Engineer: The target is a bacterial isochorismatase, possibly just one domain of it: MAEIIEELRGEVATALGVAPEQVDTSADLTDLGLDSVRLMGVVEGIIARGYDVDYVDLAEDPRLDAWRGLLEA

The starting design is an antibody Fv: VH: QVQLQQSGPRLVRPSQTLSLTCAISGDSISNTDHSWSWIRQSPSRGLEWLGRTIYFVRWRNDYAVSVKSRITVNPDTSRNQFTLQLNSVTPEDTALYYCARKPILQPGGGLDYWGQGTLVTVSS VL: QSALTQPASVSGSPGQSITISCTGTSSDSRIVEYVTWYQQHPDKAPKVLLYYVSKRYSGVSSRFSGSKSGNTASLTISGLQAEDQADYHCSSRAGPRQWVFGGGTKLTVL

Folding the sequences together gives this model.
């Protein structure tokens, strides 16, 4: 089964309009075009999967590596 | 052009509430890309982040641990401004107070626009 | 006590390069991962220079650069000029939704 972070890589890539290979887990997603509207959609998907995370924490460190720590807590 | 204009009293008596206002032009207090902070500076403590208000999905306030029991930061969308209230002040709260803006979608981002500063003296 | 330590003062001559350090004082060395640098001239608000250790804000001269090694972030000013004489502050996220500043460094240009 794929890890949630790899699933989120795919979702983020779709939101950004890029190939998943272009989304390094250490990359600053704003350098790839992430904005607040796209982030809200990704975060809504995270919450819909039952995770209890704070939107602001995701927004202030927009890197998949940082999100992995929050999601696995 | 983004500008932050501060106003409020410069002398406050001990035990009273320090209140300051920061009016924003060139941006919106509800802009989801930014958060809005209060910072103070004194010779004994240097720069201290005090707290912030942020609109991201919903309104949220975060406060420095050192003042959390006494501080409130409130947005006012109708006037495009935000306020600082610091209760039960003592002379140790004497400082130069600043409001400032911070981009939230910027890892490790900093305070990119600052108000002009307000020196508040807490004295009998 | 701040979680970030800076030297109280540094000095340099015009044209030289100087470096200002910002060192985490806690066992949590991640504190220097997100360092931001500010310049502050007398009687003025701080002006942001760099964020995320080394990324420059728009309009900031390429003479200002940043780096990190171990538990220490550094600001380097190359080609030192008289107008660089100012106080310099580092800051970082000290934990969830908490931010701290270093004690500041006075730079004198001789």
């Amino acid at each position: 089964m794929a890890e949630i972070i790899e699933e989120l890589r795919g979702e983020v890539a779709t939101a950004l309009g890029v190939a998943p290979e272009q989304v390094d887990t250490s990359a600053d997603l704003t350098d790839l075009g992430l904005d607040s509207v796209r982030l809200m959609g990704v975060v809504e998907g995270i919450i819909a999967r039952g995770y209890d995370v704070d939107y602001v924490d995701l927004a202030e460190d927009p890197r998949l590596d940082a999100w992995r720590g929050l999601l696995e807590a | 052009q983004v500008q932050l204009q501060q106003s409020g009293p410069r002398l406050v008596r001990p035990s009273q509430t320090l209140s300051l206002t920061c009016a924003i032009s060139g941006d919106s207090i509800s802009n989801t890309d930014h958060s809005w902070s209060w910072i103070r500076q004194s010779p004994s403590r240097g720069l201290e982040w005090l707290g912030r208000t942020i609109y991201f999905v919903r309104w949220r306030n975060d406060y420095a641990v050192s003042v959390k029991s006494r501080i409130t930061v409130n947005p006012d969308t109708s006037r495009n401004q935000f306020t600082l209230q610091l209760n039960s002040v003592t002379p140790e709260d004497t400082a130069l107070y600043y409001c400032a803006r911070k981009p939230i979608l910027q890892p490790g981002g900093g305070l990119d626009y600052w108000g002009q500063g307000t020196l508040v003296t807490v004295s009998s | 006590q701040s979680a970030l330590t800076q030297p109280a003062s540094v000095s340099g001559s015009p044209g030289q390069s100087i470096t200002i350090s910002c060192t985490g004082t806690s066992s949590d060395s991640r504190i220097v991962e997100y360092v931001t640098w500010y310049q502050q001239h007398p009687d003025k608000a701080p002006k942001v220079l760099l964020y995320y250790v080394s990324k420059r804000y728009s309009g900031v001269s390429s003479r200002f650069s940043g780096s990190k090694s171990g538990n220490t972030a550094s600001l380097t000013i190359s080609g030192l000029q008289a107008e660089d004489q100012a106080d310099y502050h580092c800051s970082s996220r000290a934990g969830p939704r908490q931010w701290v500043f270093g004690g500041g460094t006075k730079l004198t240009v001789l």

How does it sit on the target?

Analyst: All structures and effects on binding here are a model's predictions, not measurements. Numbering runs sequentially along each chain, not by an antibody scheme.

The Fv covers an acidic, partly helical surface. Heavy-chain R52 and K102 form salt bridges with target E60, and heavy-chain R60 with target D54. Heavy-chain I54, F56 and V57 cover a patch including target M40, Y55 and V56, while CDR-H3 lies against target A59 and P62. Light-chain K55 and R97 pair with target aspartates, and light-chain E33 and Y34 hold target R63.

Engineer: Is binding impaired by heavy-chain K102I?

Analyst: No, it's predicted to be preserved. This CDR-H3 lysine pairs with target E60, whereas isoleucine makes no lasting contact. Light-chain R93 gains a hydrogen bond to the backbone of target E60, which may offset the loss. The starting design remains the incumbent, the best so far.

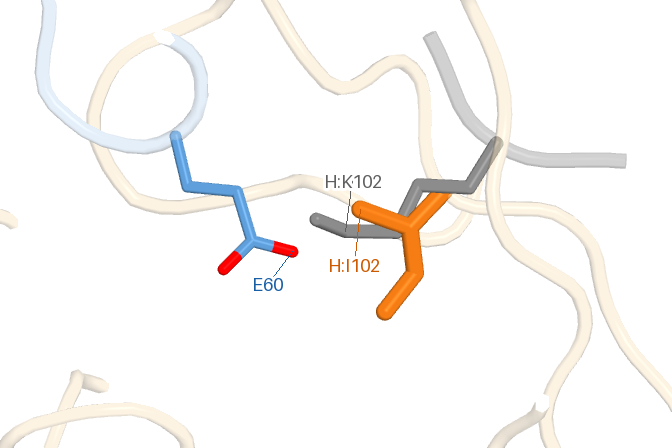
Heavy-chain K102I beside target E60, with the old side chain gray, the new one orange and target residues blue. Only one of the repeated predictions is pictured each time, with dashes for its possible hydrogen bonds; the text goes by what most predictions agree on, which may be fewer bonds.

Engineer: Is heavy-chain R60W deleterious to binding of the target?

Analyst: No, it is modelled as neutral. In CDR-H2, arginine bridges to target D54 and rests on V56, while tryptophan lies against target D54, Y55 and V56. Broader packing seems to make up for the missing charge pair. The incumbent stays.

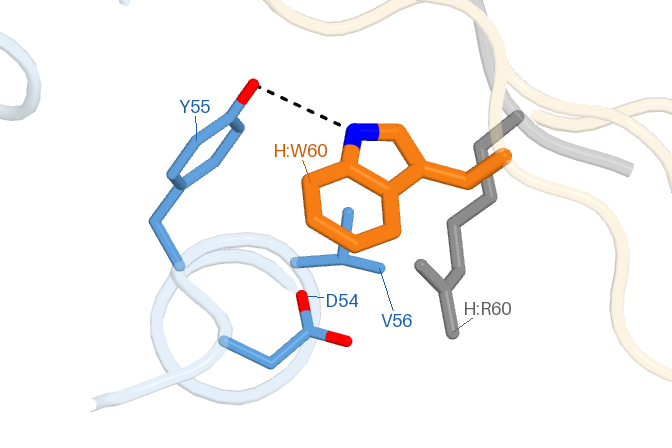
Heavy-chain R60W with target D54, Y55 and V56.

Engineer: How would binding shift if the binder took on heavy-chain P107I?

Analyst: It is predicted to strengthen. Proline at this CDR-H3 position touches target D28 and P62. Isoleucine keeps those contacts and extends to target D61 and R63, so its branched side chain probably fits this loop surface more fully. This variant becomes the incumbent.

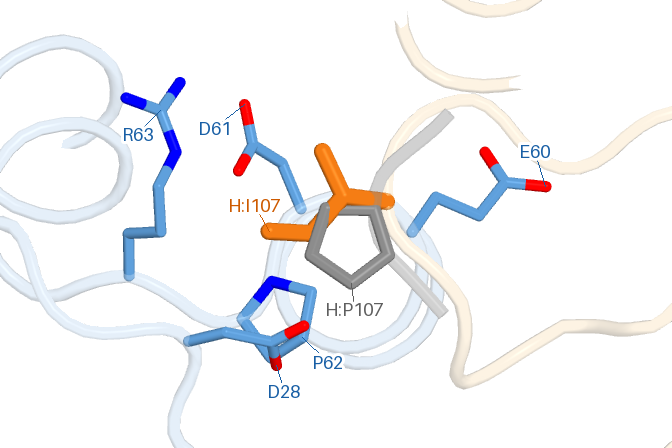
Heavy-chain P107I with target D28, E60, D61, P62 and R63.

Engineer: Is binding impaired by heavy-chain I104L?

Analyst: No, it's expected to hold. Isoleucine in CDR-H3 rests on target A59, and leucine meets target E60 instead, while heavy-chain F56 loses touch with target M40. The packing seems to rearrange without net benefit, and the substitution is not kept.

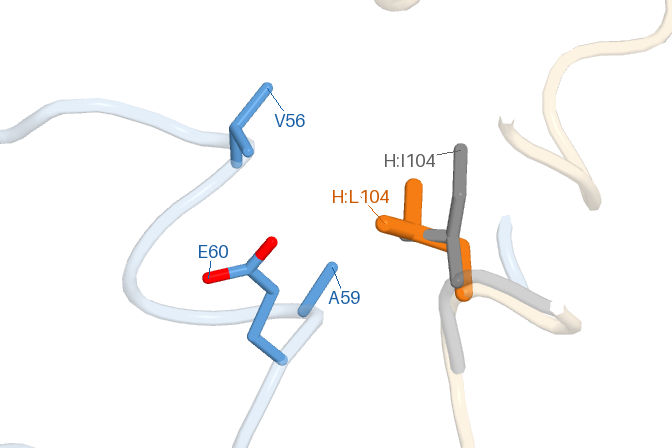
Heavy-chain I104L with target V56, A59 and E60.

Engineer: Is heavy-chain I54Y deleterious to binding?

Analyst: No; it is computed to be advantageous. Either residue at this CDR-H2 position sits against target V56, so the contacts alone don't explain the gain. The flat aromatic ring may cover the valine better. The tyrosine is carried forward into the incumbent.

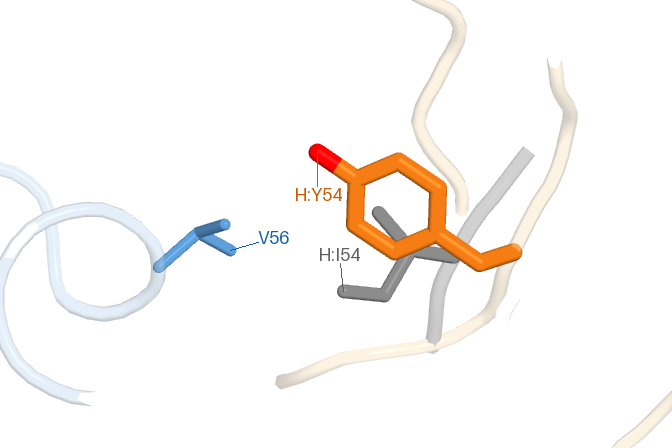
Heavy-chain I54Y with target V56.

Engineer: How would binding shift with heavy-chain K102H?

Analyst: It would likely weaken, by the prediction. The salt bridge to target E60 disappears, and histidine finds no stable partner. Isoleucine loses that bridge without penalty, but in an earlier design and with a new hydrogen bond elsewhere. The loss may matter only when nothing compensates. The incumbent keeps its lysine.

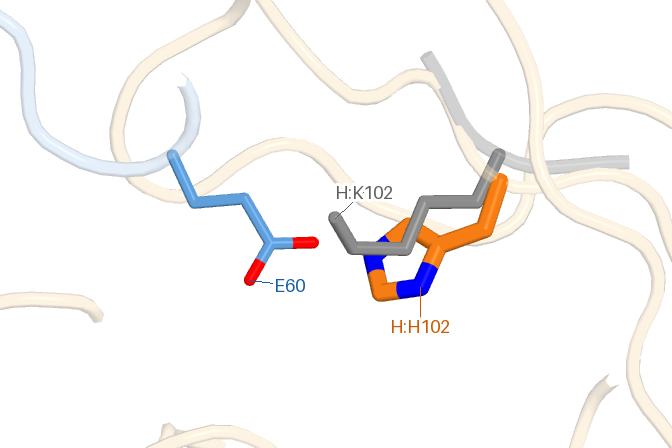
Heavy-chain K102H with target E60.

Engineer: Is binding impaired by heavy-chain V57Y together with heavy-chain I104L?

Analyst: Yes, it's predicted to be impaired. In CDR-H2, valine lies against target Y55, whereas tyrosine meets target M40 and hydrogen-bonds to E44. In CDR-H3, isoleucine grazes target A59 and E60, and leucine grazes those and V56. Giving up the contact with target Y55 may hurt, but this trial cannot separate the substitutions. Neither is kept.

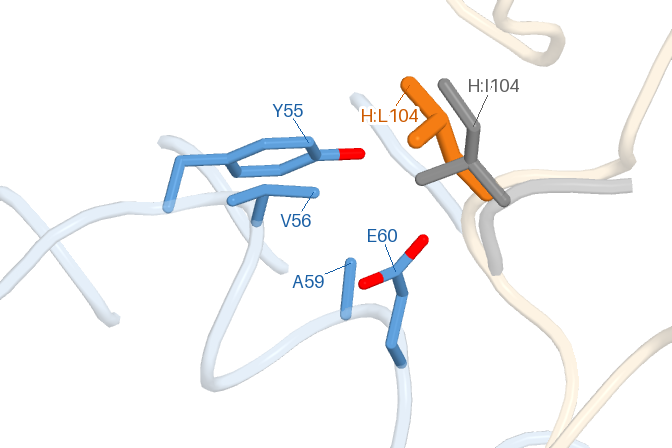
Heavy-chain I104L with target Y55, V56, A59 and E60.

Engineer: Is heavy-chain Q106R deleterious to binding?

Analyst: Yes, it is modelled as deleterious. This CDR-H3 glutamine brushes target A59, E60 and P62. Arginine only skims A59 and E60, and light-chain Y52 loses a hydrogen bond to target R63. Even on this acidic surface the added charge finds no salt bridge, and it may disturb how the loop sits. The incumbent stands.

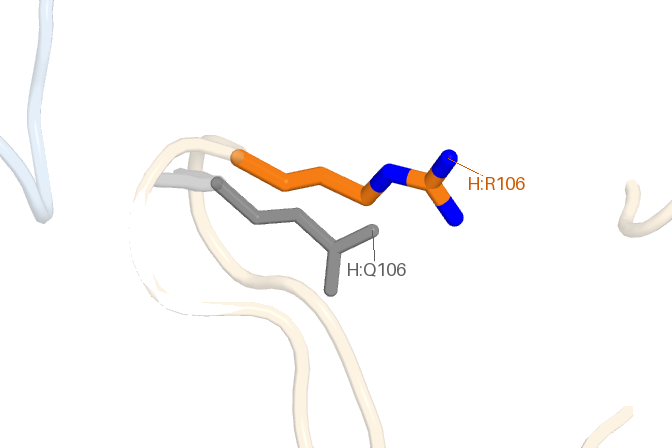
Heavy-chain Q106R, with no target residue near enough to be drawn.

Engineer: How would binding shift if the binder took on light-chain G95A and P96K?

Analyst: It is expected to strengthen. Both lie in CDR-L3, where position 95 has no persistent target contact before or after. The proline hardly reaches target D57, but lysine lies along it and forms a salt bridge. Light-chain R93 also gains a bridge to target D61. Better charge pairing is a plausible cause, though neither substitution is tested alone. Both enter the incumbent.

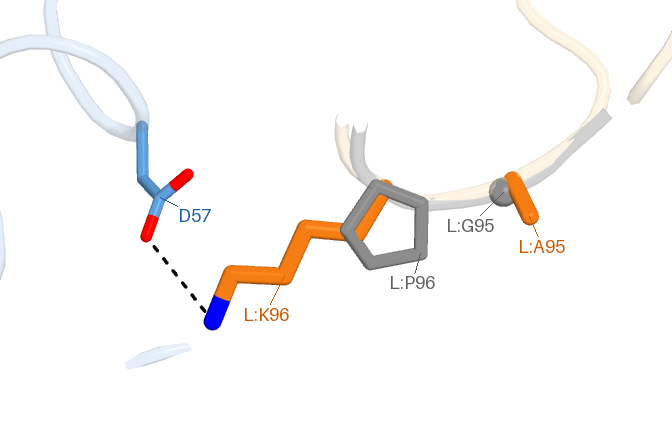
Light-chain G95A and P96K with target D57.

Engineer: Is binding impaired by heavy-chain I104L in this incumbent?

Analyst: Yes, it's predicted to be severely impaired. Isoleucine lightly touches target Y55, V56, A59 and E60, while leucine settles on V56. Neighbouring heavy-chain L105 trades target P62 for L39, and light-chain Y34 and Y52 lose their hydrogen bonds to target R63. The different branching appears to shift the wider interface. Since the same substitution is neutral in an earlier design, its effect seems to depend on its surroundings. Isoleucine stays.

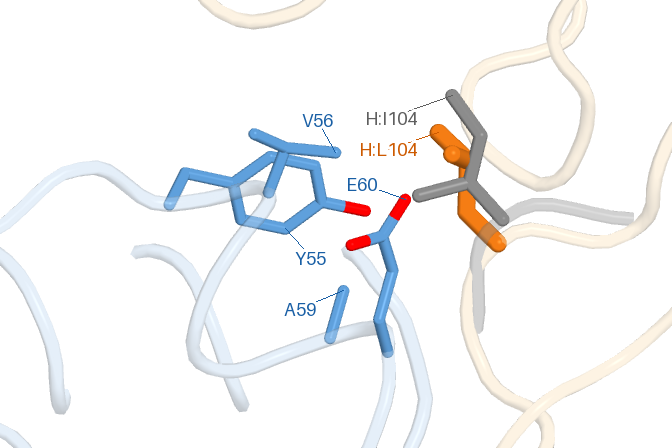
Heavy-chain I104L with target Y55, V56, A59 and E60.

Engineer: Is heavy-chain R52D deleterious to binding?

Analyst: Yes, it is computed to be strongly deleterious. The CDR-H2 arginine pairs with target E60, whereas aspartate makes no stable contact and is probably repelled. Heavy-chain G108 loses its backbone hydrogen bond to that glutamate, and light-chain Y34 and Y52 lose their bonds to target R63. New packing by heavy-chain T32 on target M40, and by heavy-chain F56 on target V56 and A59, does not make up the difference. The incumbent is unchanged.

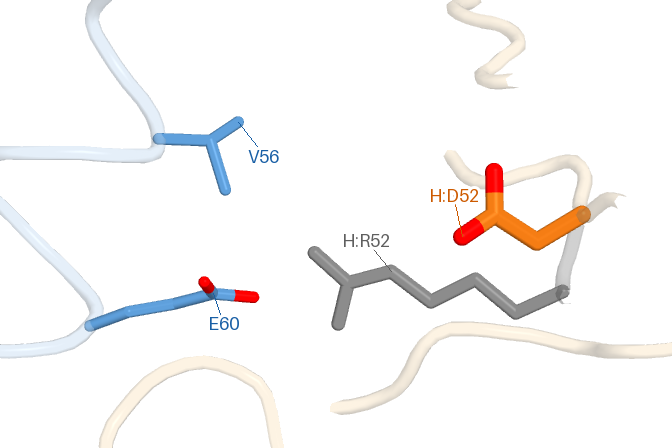
Heavy-chain R52D with target V56 and E60.

Engineer: How would binding shift with heavy-chain Q106K?

Analyst: It is predicted to weaken. In this incumbent, the glutamine's backbone hydrogen-bonds to the backbone of target A59. Lysine merely brushes target A59 and E60. The hydrogen bond from light-chain Y34 to target R63 goes, as does the bridge from light-chain R93 to target D61. As with arginine, a long basic side chain seems to unsettle the loop without finding a partner. Glutamine stays.

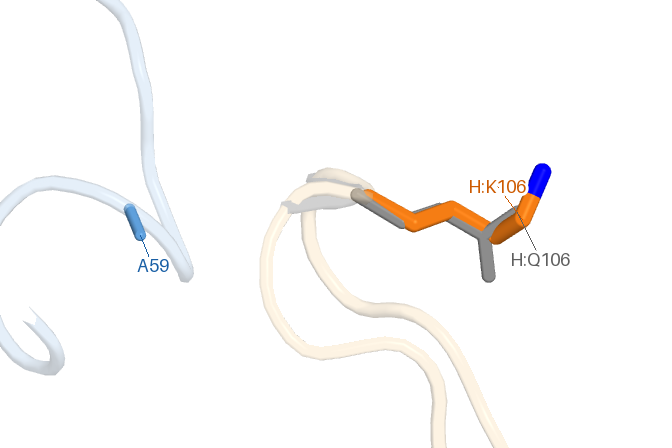
Heavy-chain Q106K with target A59.

Engineer: Is binding impaired by heavy-chain Y54D combined with heavy-chain I104V?

Analyst: Yes, modelled binding falls sharply. Aspartate gives up the tyrosine's packing against target V56, and valine rests on target Y55 in place of isoleucine's scattered light contacts. Light-chain Y34, K55 and R93 lose polar links to target R63, D31 and D61 respectively, although heavy-chain T32, R60 and L105 gain contacts with target S36, V56 and L34. A carboxylate probably suits neither the target's valine nor the acids around it, but the cost cannot be assigned to one substitution. Neither is carried forward.

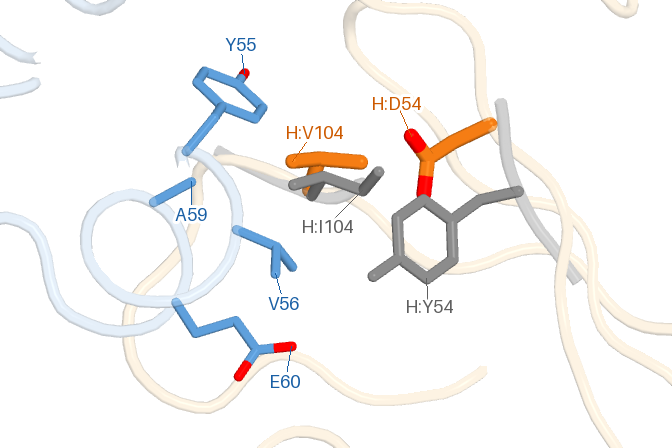
Heavy-chain Y54D and I104V with target Y55, V56, A59 and E60.

Engineer: Is heavy-chain G108H deleterious to binding?

Analyst: Yes, it is predicted to be highly deleterious. This CDR-H3 glycine makes a main-chain hydrogen bond with the backbone of target E60. With histidine, the Fv cannot be placed reliably on the target, so its new contacts are unknown. Such a close approach may leave no room for a bulky side chain, or may need glycine's flexibility. The incumbent stands.

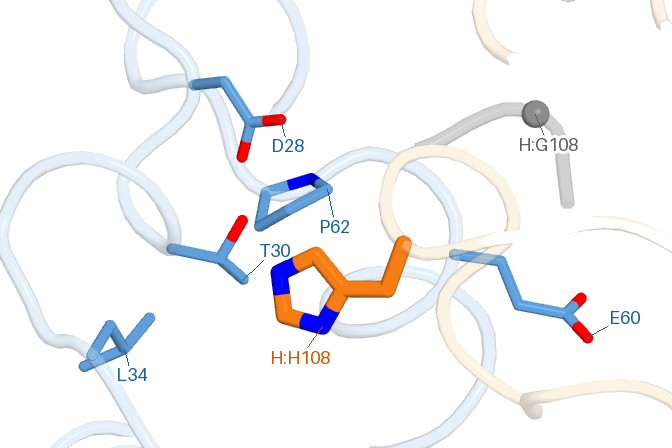
Heavy-chain G108H laid onto the earlier design's pose, with target D28, T30, L34, E60 and P62.

Engineer: How would binding shift if the binder took on heavy-chain I107Y and light-chain R97H?

Analyst: It is expected to weaken greatly. Isoleucine fits against target D28, D61, P62 and R63, while tyrosine only grazes D28. In CDR-L3, arginine's salt bridges to target D54 and D57 give way to a hydrogen bond from histidine to D57. Light-chain Y52 and R93 also lose their links to target R63 and D61. Excess bulk and lost charge could each contribute, and the trial does not distinguish them. Both substitutions are dropped.

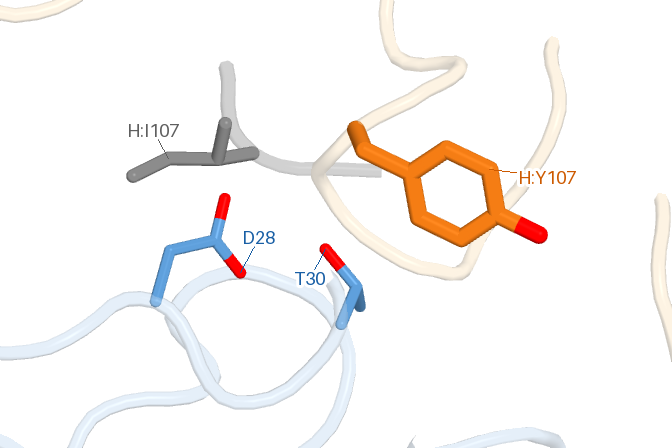
Heavy-chain I107Y with target D28 and T30, the old binder laid onto the new pose.

Engineer: Which design comes out best overall?

Analyst: The one carrying heavy-chain I54Y and P107I with light-chain G95A and P96K. It is predicted to bind far better than the start, and its interface is modelled with confidence. Its sequence is: VH: QVQLQQSGPRLVRPSQTLSLTCAISGDSISNTDHSWSWIRQSPSRGLEWLGRTYYFVRWRNDYAVSVKSRITVNPDTSRNQFTLQLNSVTPEDTALYYCARKPILQIGGGLDYWGQGTLVTVSS VL: QSALTQPASVSGSPGQSITISCTGTSSDSRIVEYVTWYQQHPDKAPKVLLYYVSKRYSGVSSRFSGSKSGNTASLTISGLQAEDQADYHCSSRAAKRQWVFGGGTKLTVL

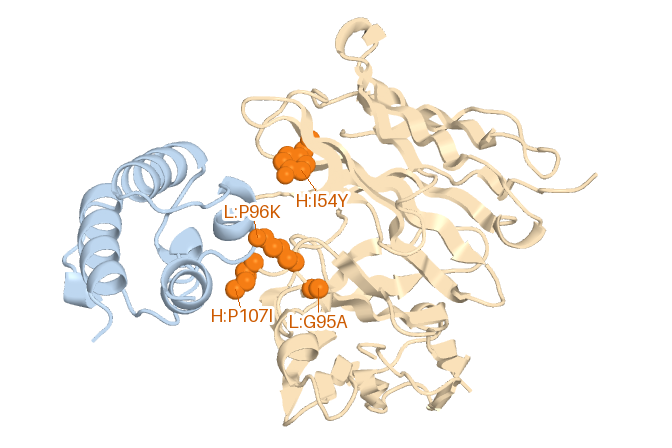
The whole final complex, with the target pale blue, the binder pale orange and side chains that differ from the start as orange spheres.

Engineer: What does this target want from a binder?

Analyst: The predictions favor positive charges placed where they reach its acids. Heavy-chain R52 and K102 pair with target E60, light-chain K96 and R97 with target D57, light-chain R93 with target D61, and light-chain K55 with target D28 and D31. Heavy-chain position 60 seems more permissive, accepting tryptophan in the starting design.

They also favor well-fitted packing: tyrosine at heavy-chain 54 over target V56, and isoleucine at heavy-chain 107 against the target loop around P62, with heavy-chain F56 and L105 covering the adjoining surface. CDR-H3 fares best with heavy-chain I104, Q106 and G108, its backbone bonded to target A59 and E60. Light-chain Y34 and Y52 hydrogen-bond to target R63, and many variants with weaker predicted binding lose one or both of those links.

The predictions argue against acidic residues in CDR-H2 facing target V56 and E60, basic residues at heavy-chain 106, and bulk at heavy-chain 108. Even leucine for isoleucine at heavy-chain 104 is best avoided once the surrounding contacts are in place.